# Shaping a nanobody against a Nitrospira ankyrin repeat protein

The starting design is a nanobody (VHH) that lays its binding loops and part of its framework across a largely helical surface of its target, an ankyrin repeat protein from unclassified Nitrospira. The target sequence may be just one domain of that protein. Every complex described here is a computed model, and every binding outcome is a prediction, not a measurement.

Target sequence: MAGDTTGARQSVSGIANRSYLREAWQTILFVAAGHRDVQGVKDTIVSCPDQSLLRCHAYRDIPLDFLKDGNLAGAVEIAQTMGDCGGLPLLLIVVYLMDKGDLVRARETLPHIADDGIRTFILNMMDERQEKDRDRPDTSHP

Starting design: DVQLQESGGGLVQAGGSLRLSCAASGSILSFWLIGWWRQAPGKEREFVARILGNSDTKLADSVKGRFTISIDSAENTLALQMNRLKPEDTAVYYCFAINRRLYWGQGTQVTVSS

Predicted structure:
């Protein structure tokens, strides 16, 4: 069972030392991510009793790793489950899609970014890129 | 609340160089995306350069080969080295930084005379 983090989560419930507890939860998370188990990653995040144990920077790249393997939906689901930690991963997803030229999926993903200022900033970057492409000589002839 | 302050702007002859700096009140390495935009008179703001995740650098095509963006972690600043400046680089240059919110600096004027 790819989501066999249930047993591991029960084992960590007895750990009193906060530093060891943090390392244990992060290890469970990375095991699920290594198996590319979207639900296991989400279940681990939701089951963690204190989100500070997961430290945002320690797992910020997990959603992007799923996207690079072709799973945009899984990447977004994980980033959304990360709560306050999901802001950077969502930004990474959108910028990665823009850099690959996939402006359609970038625009579809952008609404998941909570801050209006950031969304407007990124929309302006996409519109500038879109305008430059429209002004290029069309080498395709329908 | 993050404060960004640009410095290093000024008047320079075409072909010359300038180095802009952006100082942040918090750790510069804590930002997710940091960079520079510029606005020339009568034009909309345009992207110049950015660093994503402290390592992934991108510059606008109009400045590639002439401008370099970097973080000086010892000075806690973002820098934009501008070489072989042209009159069309004349603009107000704005530092921006993104974490949970978008922050802008006040801008620094760069004027390139022919």
């Amino acid at each position: 069972m790819a989501g066999d983090t249930t047993g591991a989560r029960q084992s960590v419930s007895g750990i009193a030392n906060r530093s060891y507890l943090r390392e244990a939860w992060q290890t469970i998370l990375f095991v699920a991510a290594g198996h590319r188990d979207v639900q296991g990653v989400k279940d681990t995040i939701v089951s963690c009793p204190d989100q500070s144990l997961l430290r945002c920077h320690a797992y910020r790249d997990i959603p992007l790793d799923f996207l690079k393997d072709g799973n945009l939906a899984g990447a977004v689901e994980i980033a959304q489950t990360m709560g306050d930690c999901g802001g950077l991963p969502l930004l990474l997803i959108v910028v990665y899609l823009m850099d690959k030229g996939d402006l359609v999926r970038a625009r579809e993903t952008l609404p998941h970014i909570a801050d209006d200022g950031i969304r407007t900033f990124i929309l302006n970057m996409m519109d500038e890129r879109q305008e430059k492409d429209r002004d290029r000589p069309d080498t395709s002839h329908p | 609340d993050v404060q960004l302050q640009e410095s290093g702007g000024g008047l320079v002859q075409a072909g010359g160089s300038l180095r802009l700096s952006c100082a942040a009140s918090g750790s510069i390495l804590s930002f997710w995306l940091i960079g520079w935009w510029r606005q020339a008179p009568g034009k909309e703001r345009e992207f110049v350069a950015r660093i994503l995740g402290n390592s992934d650098t991108k510059l606008a095509d109009s400045v590639k080969g002439r401008f370099t963006i970097s973080i000086d972690s010892a000075e806690n600043t973002l820098a934009l080295q501008m070489n072989r400046l042209k009159p069309e680089d004349t603009a107000v240059y704005y530092c921006f930084a993104i974490n949970r919110r978008l922050y802008w600096g006040q801008g620094t004027q760069v004027t390139v005379s022919s």

Numbering runs sequentially along each chain, not by an antibody scheme. Residues belong to the binder unless marked as the target's.

In CDR1, W32 rests on target G87, L88 and L91. In CDR2, L52 lies against target L92 and V95, and R50 forms a salt bridge with target D99. F96, I98 and L102 of CDR3 join framework W37 and W104 around target F121, while W37 and F47 cover target M125. Like charges also meet: E46 is near target E128, D56 near target D99, and K58 near target R129.

Each round mutates the baseline, the best design so far, and is compared with it.

## The three loops on the target's helices

Q: In round 1, what does L33Y/N99W do in CDR1 and CDR3?

A: Predicted affinity falls sharply, and the baseline stays. L33 only grazes target L91 and F121, as N99 does target I118. The variant cannot be placed reliably, so its contacts are unknown. The large rings may fit poorly, but neither can be blamed alone.

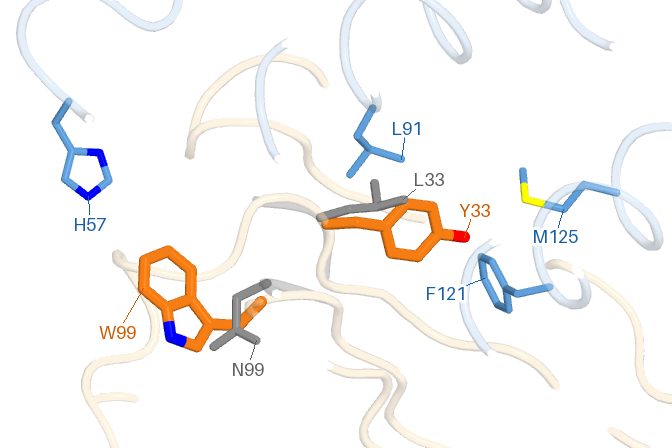
L33Y/N99W is laid onto the baseline pose near target H57, L91, F121 and M125, with old side chains gray, new ones orange and target residues blue. These views use one predicted model apiece and draw its polar contacts as dashes; the text follows the consensus of the predictions, so the two can differ.

Q: How does L52F/N99D, in CDR2 and CDR3, fare in round 2?

A: The pair is predicted to diminish binding and is dropped. L52 sits against target L92 and V95, and N99 brushes target I118. A rigid ring may suit that aliphatic patch less well than leucine, though an uncertain pose and the added negative charge leave the cause open.

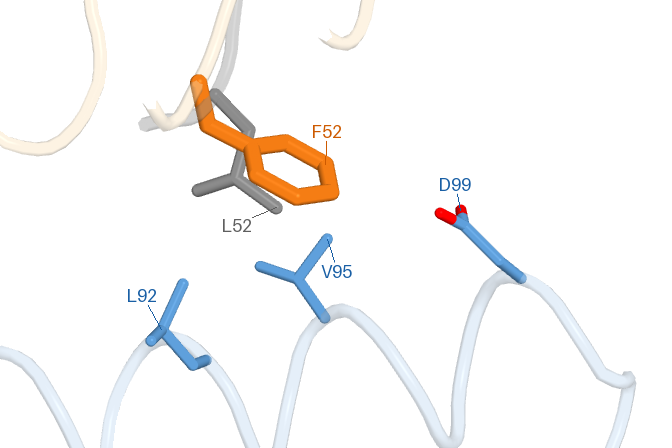
L52F is overlaid on the baseline pose beside target L92, V95 and D99.

Q: Round 3 tries G53E/R101I in the same two loops. What follows?

A: Predicted affinity is about unchanged, so the baseline stands. G53 lightly touches target R60, whereas E53 forms a salt bridge with it. R101 skims target D115 and I118, whereas I101 packs against that aspartate. New contacts need not bring a net gain, perhaps because charged groups must shed water to make them.

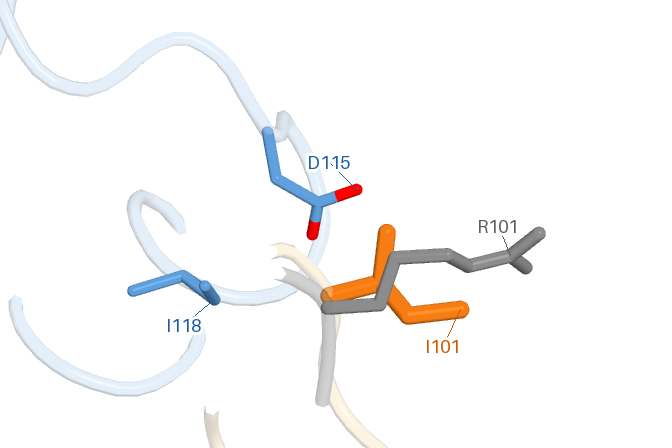
R101I is shown with target D115 and I118.

Q: What comes of D56A/I98F, again in CDR2 and CDR3, in round 4?

A: This variant is expected to be a weaker binder and is set aside. Alanine removes a negative charge near target D99, while phenylalanine replaces an isoleucine nestled against target I118 and F121. Disturbed packing may outweigh any relief of repulsion, but there is no dependable pose to check.

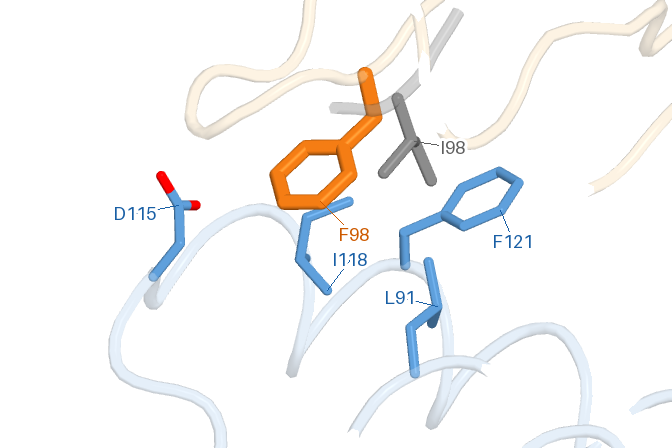
I98F appears among target L91, D115, I118 and F121.

Q: Round 5 shortens two CDR3 side chains with I98V/R100G. What is the effect?

A: Predicted affinity falls, and the pair is discarded. Valine offers one carbon fewer where I98 meets target I118 and F121. R100 has only glancing contact with target D84, D115 and I118. Lost packing at 98 is plausible, although the variant's placement is uncertain.

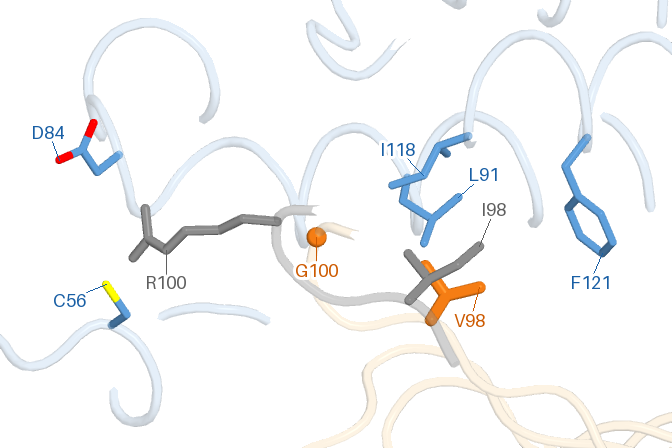
I98V/R100G is drawn with target D84, L91, I118 and F121.

Q: What does N99E/L102I, also within CDR3, do in round 6?

A: It is predicted to diminish binding and is not kept. N99 barely reaches target I118, while L102 lies on target G117 and F121. The new charge or the shifted branch point could be responsible, and the model yields no trustworthy contacts to decide between them.

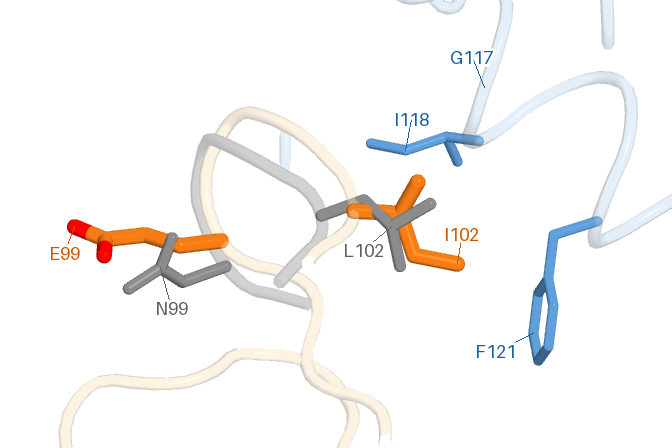
N99E/L102I is shown beside target G117, I118 and F121.

Q: Round 7 puts two aromatics into CDR3 with N99F/R101W. How does it compare?

A: The variant is expected to be a much weaker binder, leaving the baseline in place. Both original residues graze target I118, and R101 also grazes target D115. No reliable pose emerges, so nothing shows that the rings find a surface to cover.

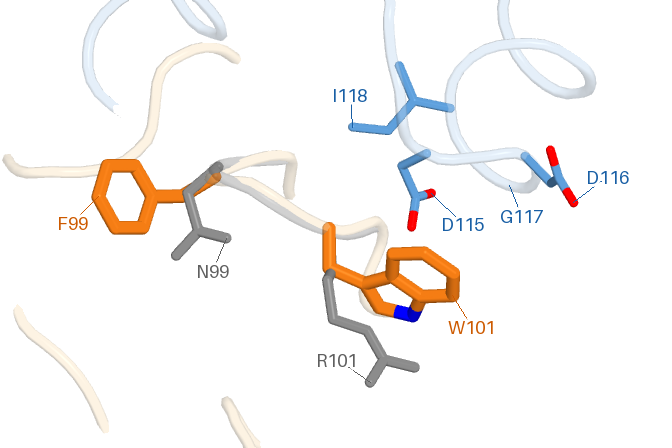
N99F/R101W is laid onto the baseline pose near target D115, D116, G117 and I118.

Q: What happens in round 8 with the lone CDR1 mutation W32M?

A: Predicted affinity falls steeply, so tryptophan stays. W32 spans target G87, L88 and L91, whereas the methionine variant has no well-defined position. Glycine leaves a shallow spot on a helix, which a broad, flat ring probably covers better than a thin, flexible chain.

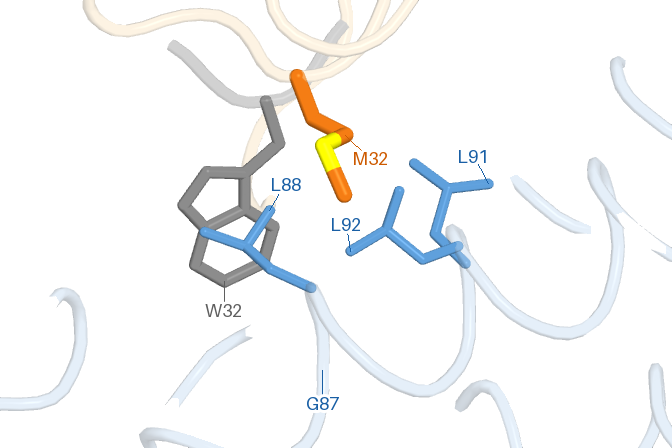
W32M is shown against target G87, L88, L91 and L92.

Q: How does R100G/L102V in CDR3 fare in round 9?

A: The pair is predicted to boost binding and becomes the baseline. G100 still skims target D115 and I118, but loses arginine's slight contact with target D84. V102 keeps leucine's packing on target G117 and F121 and adds target I118. The compact valine may let the loop settle more snugly, though this round cannot divide the credit. R100G also appears in round 5, which makes I98V the likelier culprit there.

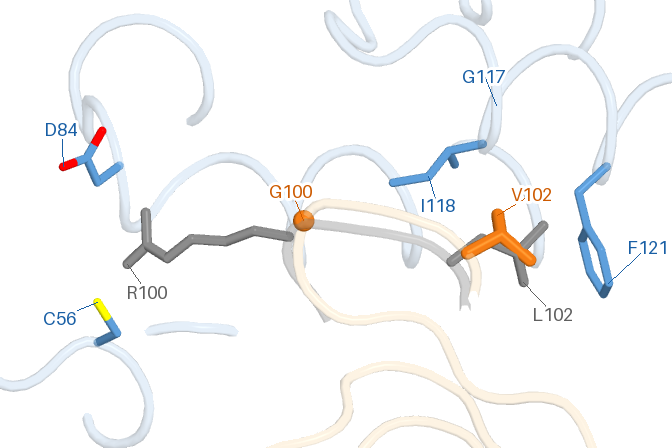
R100G/L102V is drawn with target D84, G117, I118 and F121.

## The interface rim and the CDR1 contact

Q: Round 10 introduces N54R in CDR2. What is the result?

A: This is expected to be a far weaker binder and is rejected. N54 has no persistent contact with the target, and the variant cannot be positioned with confidence. The contacts do not explain the loss.

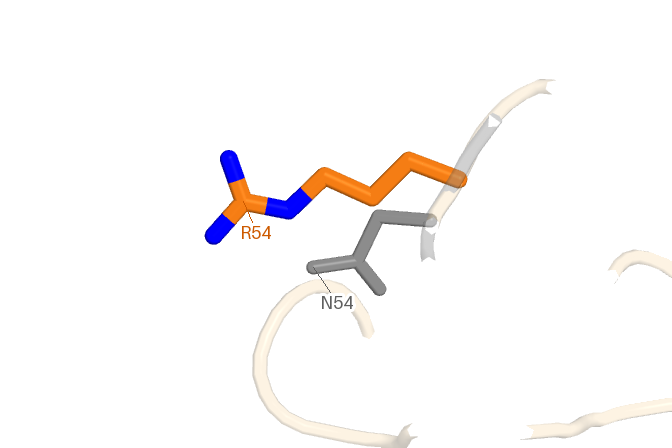
N54R is shown with no target residue close enough to draw.

Q: Round 11 makes the same substitution in CDR3, N99R. What happens there?

A: Predicted affinity rises, and N99R joins R100G/L102V in the baseline. In this background neither asparagine nor arginine holds a steady target contact, so direct interactions offer no explanation. Longer-range electrostatics or loop shape might contribute. Since arginine is large, size alone is unlikely to account for the earlier losses involving this position.

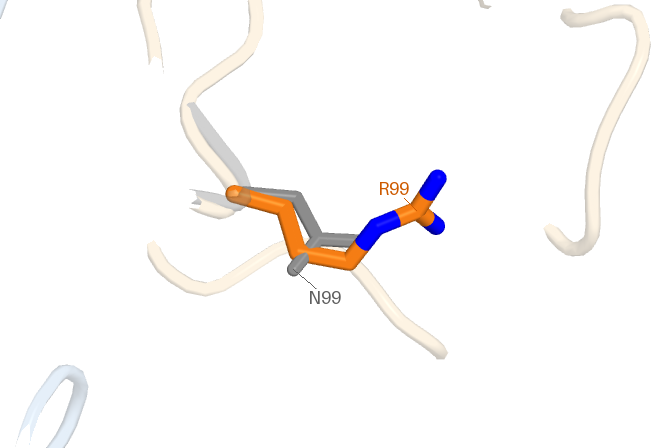
N99R appears without any target residue in drawing range.

Q: What does S55G in CDR2 do in round 12?

A: It is predicted to diminish binding greatly, and serine is retained. S55 brushes target R60, while G55 makes no lasting contact. Elsewhere, L33 gains packing on target L91 and N54 on target L92, and D56 is no longer close to target D99. Two contacts of the current baseline vanish: L52 against target L91, and a salt bridge from K58 to target D99. Glycine's flexibility may let the loop adopt a less favorable arrangement.

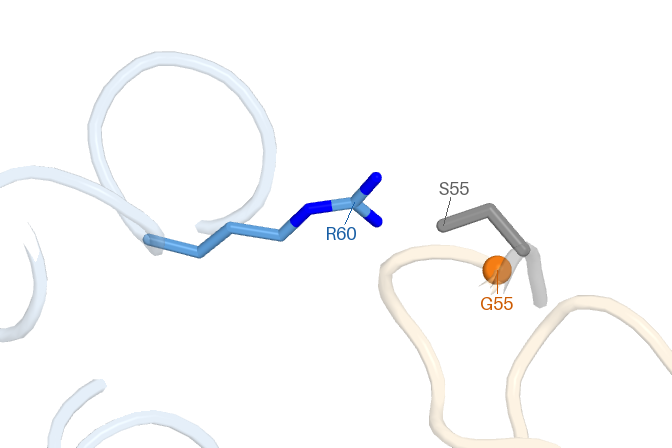
S55G is shown near target R60.

Q: How does W32H/K58Q, spanning CDR1 and CDR2, compare in round 13?

A: Predicted affinity falls a long way, and the baseline holds. W32 here covers target G87, L88, L91 and I118, and K58 pairs with target D99 despite lying near target R129. Histidine is smaller and more polar than tryptophan, and glutamine gives up both the attraction and the repulsion. The new pose is unresolved, and although the loss echoes round 8, either mutation could contribute.

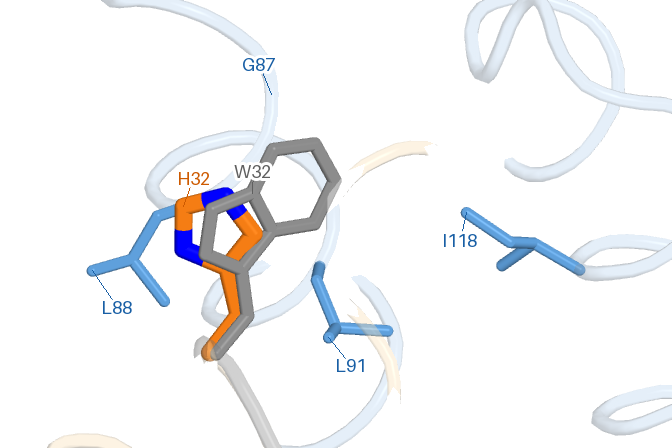
W32H is overlaid on the baseline pose with target G87, L88, L91 and I118.

## Around target L88, I118 and F121

Q: Round 14 restores a CDR3 leucine with V102L. What follows?

A: The reversion is expected to be a weaker binder, so valine remains. In this baseline V102 packs against target I118 and F121. Leucine meets target G117 and F121 instead, and W37 loses its contact with target M125. This single mutation supports a contribution from valine in round 9, while leaving the effect of R100G unknown.

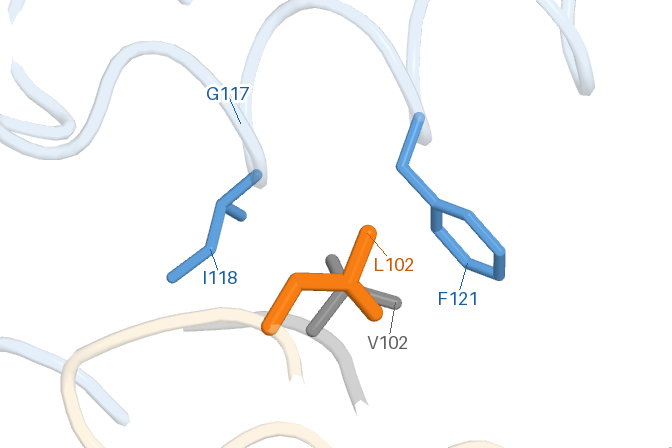
V102L is drawn beside target G117, I118 and F121.

Q: What comes of G53A/F96V, in CDR2 and CDR3, in round 15?

A: Predicted affinity rises, and both mutations enter the baseline. A53 keeps the backbone hydrogen bond that G53 now makes to target R60 and adds packing on target L88. V96 contacts target F121, as phenylalanine does. The gain comes even though L52 leaves target L91, K58 loses its bridge to target D99, and E46 again approaches target E128. Alanine may fill a small gap, or valine may ease crowding, but neither is tested alone.

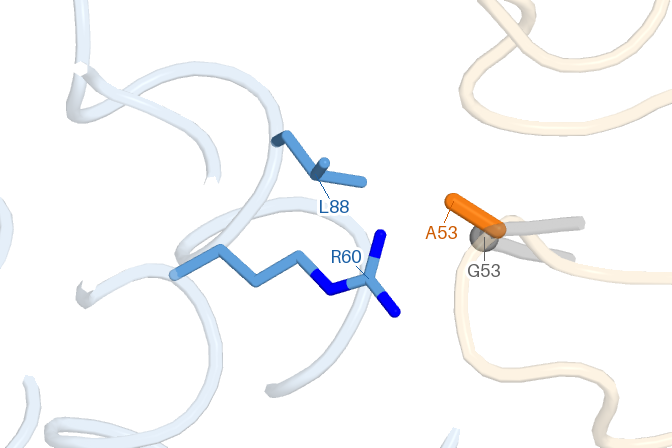
G53A is shown with target R60 and L88.

Q: In round 16, what does V102M do in CDR3?

A: Methionine is predicted to diminish binding and is not adopted. It keeps valine's contacts with target I118 and F121 and adds target G117, but W32 loses its hold on target I118. The longer chain may gain local contact at the expense of the fit nearby.

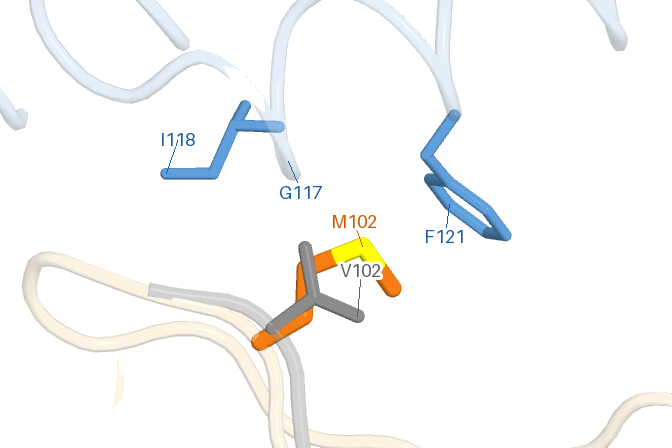
V102M appears against target G117, I118 and F121.

Q: Round 17 changes adjacent CDR3 residues with R101L/V102F. How does it fare?

A: The variant is expected to be a much weaker binder and is dropped. L101, like arginine, only skims target D115 and I118. F102 retains target F121 but not target I118, which W32 also loses, while I98 gains target L91. This fits a preference for a compact residue at 102, though R101L may share the blame.

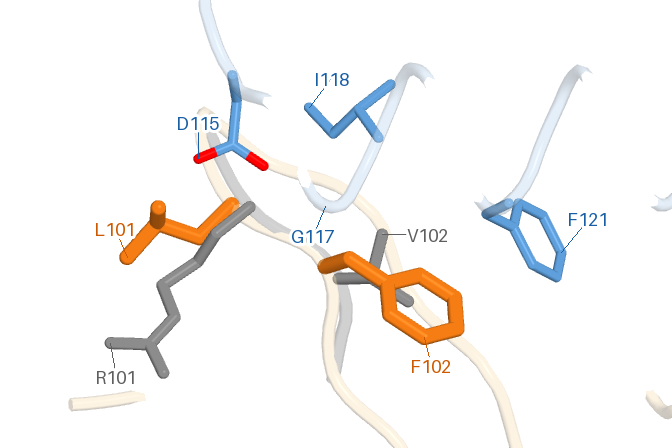
R101L/V102F is drawn with target D115, G117, I118 and F121.

Q: What is the effect of W32M/G100E, in CDR1 and CDR3, in round 18?

A: Predicted affinity falls, and the baseline is unchanged. M32 keeps target L88 and L91 but gives up tryptophan's contacts with target G87 and I118. E100, like glycine, grazes target D115 and I118, and N54 picks up packing on target L92. Reduced coverage at 32 agrees with round 8, although a glutamate near target D115 may also carry a cost.

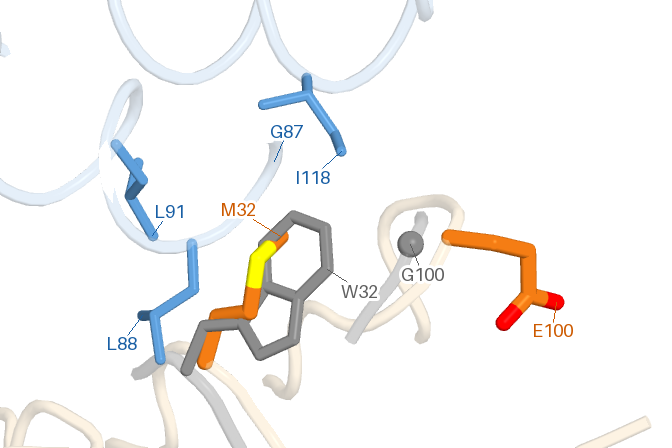
W32M/G100E is shown with target G87, L88, L91 and I118.

## The whole interface

The best design comes from round 15 and carries G53A/F96V/N99R/R100G/L102V. It is expected to be a far stronger binder than the start, and its interface is modelled with confidence.

Final design: DVQLQESGGGLVQAGGSLRLSCAASGSILSFWLIGWWRQAPGKEREFVARILANSDTKLADSVKGRFTISIDSAENTLALQMNRLKPEDTAVYYCVAIRGRVYWGQGTQVTVSS

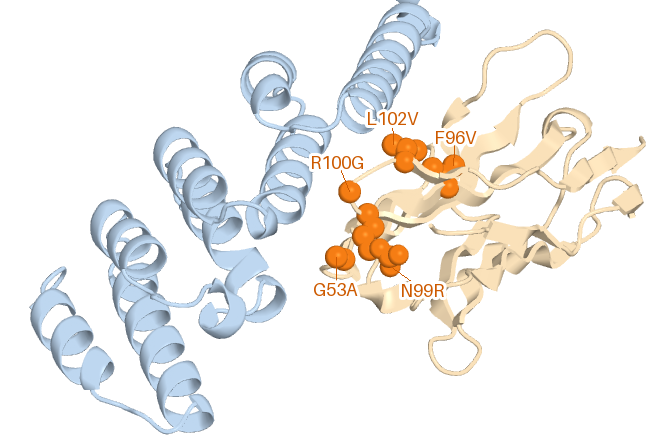
The final complex shows the target in pale blue and the binder in pale orange, with side chains that differ from the start as orange spheres.

The predictions favor a closely fitted hydrophobic surface over the target's helices. A broad tryptophan at 32 spans target G87, L88, L91 and I118, and leucine at 52 covers target L92 and V95. Target F121 is surrounded by aromatic W37 and W104 and aliphatic V96, I98 and V102. Single mutations give the clearest support for tryptophan at 32 and compact valine at 102, while A53 and V96 are supported only as a pair.

Around that core, the favored design keeps the salt bridge from R50 to target D99 and has backbone hydrogen bonds from A53 to target R60 and from F47 to target E128. The predictions also prefer N54, S55 and R99, despite their scant direct contact. E44, E46, D56 and K58 remain near like charges on the target, and no round shows that removing those charges helps.

The predictions argue against shrinking 32, lengthening 102, or placing arginine at 54 or glycine at 55. Every variant that adds a phenylalanine, tyrosine or tryptophan to the loops also loses predicted affinity, though always alongside a second mutation. In these models, the target favors one broad ring from CDR1 and modest aliphatic side chains where CDR3 meets its helix.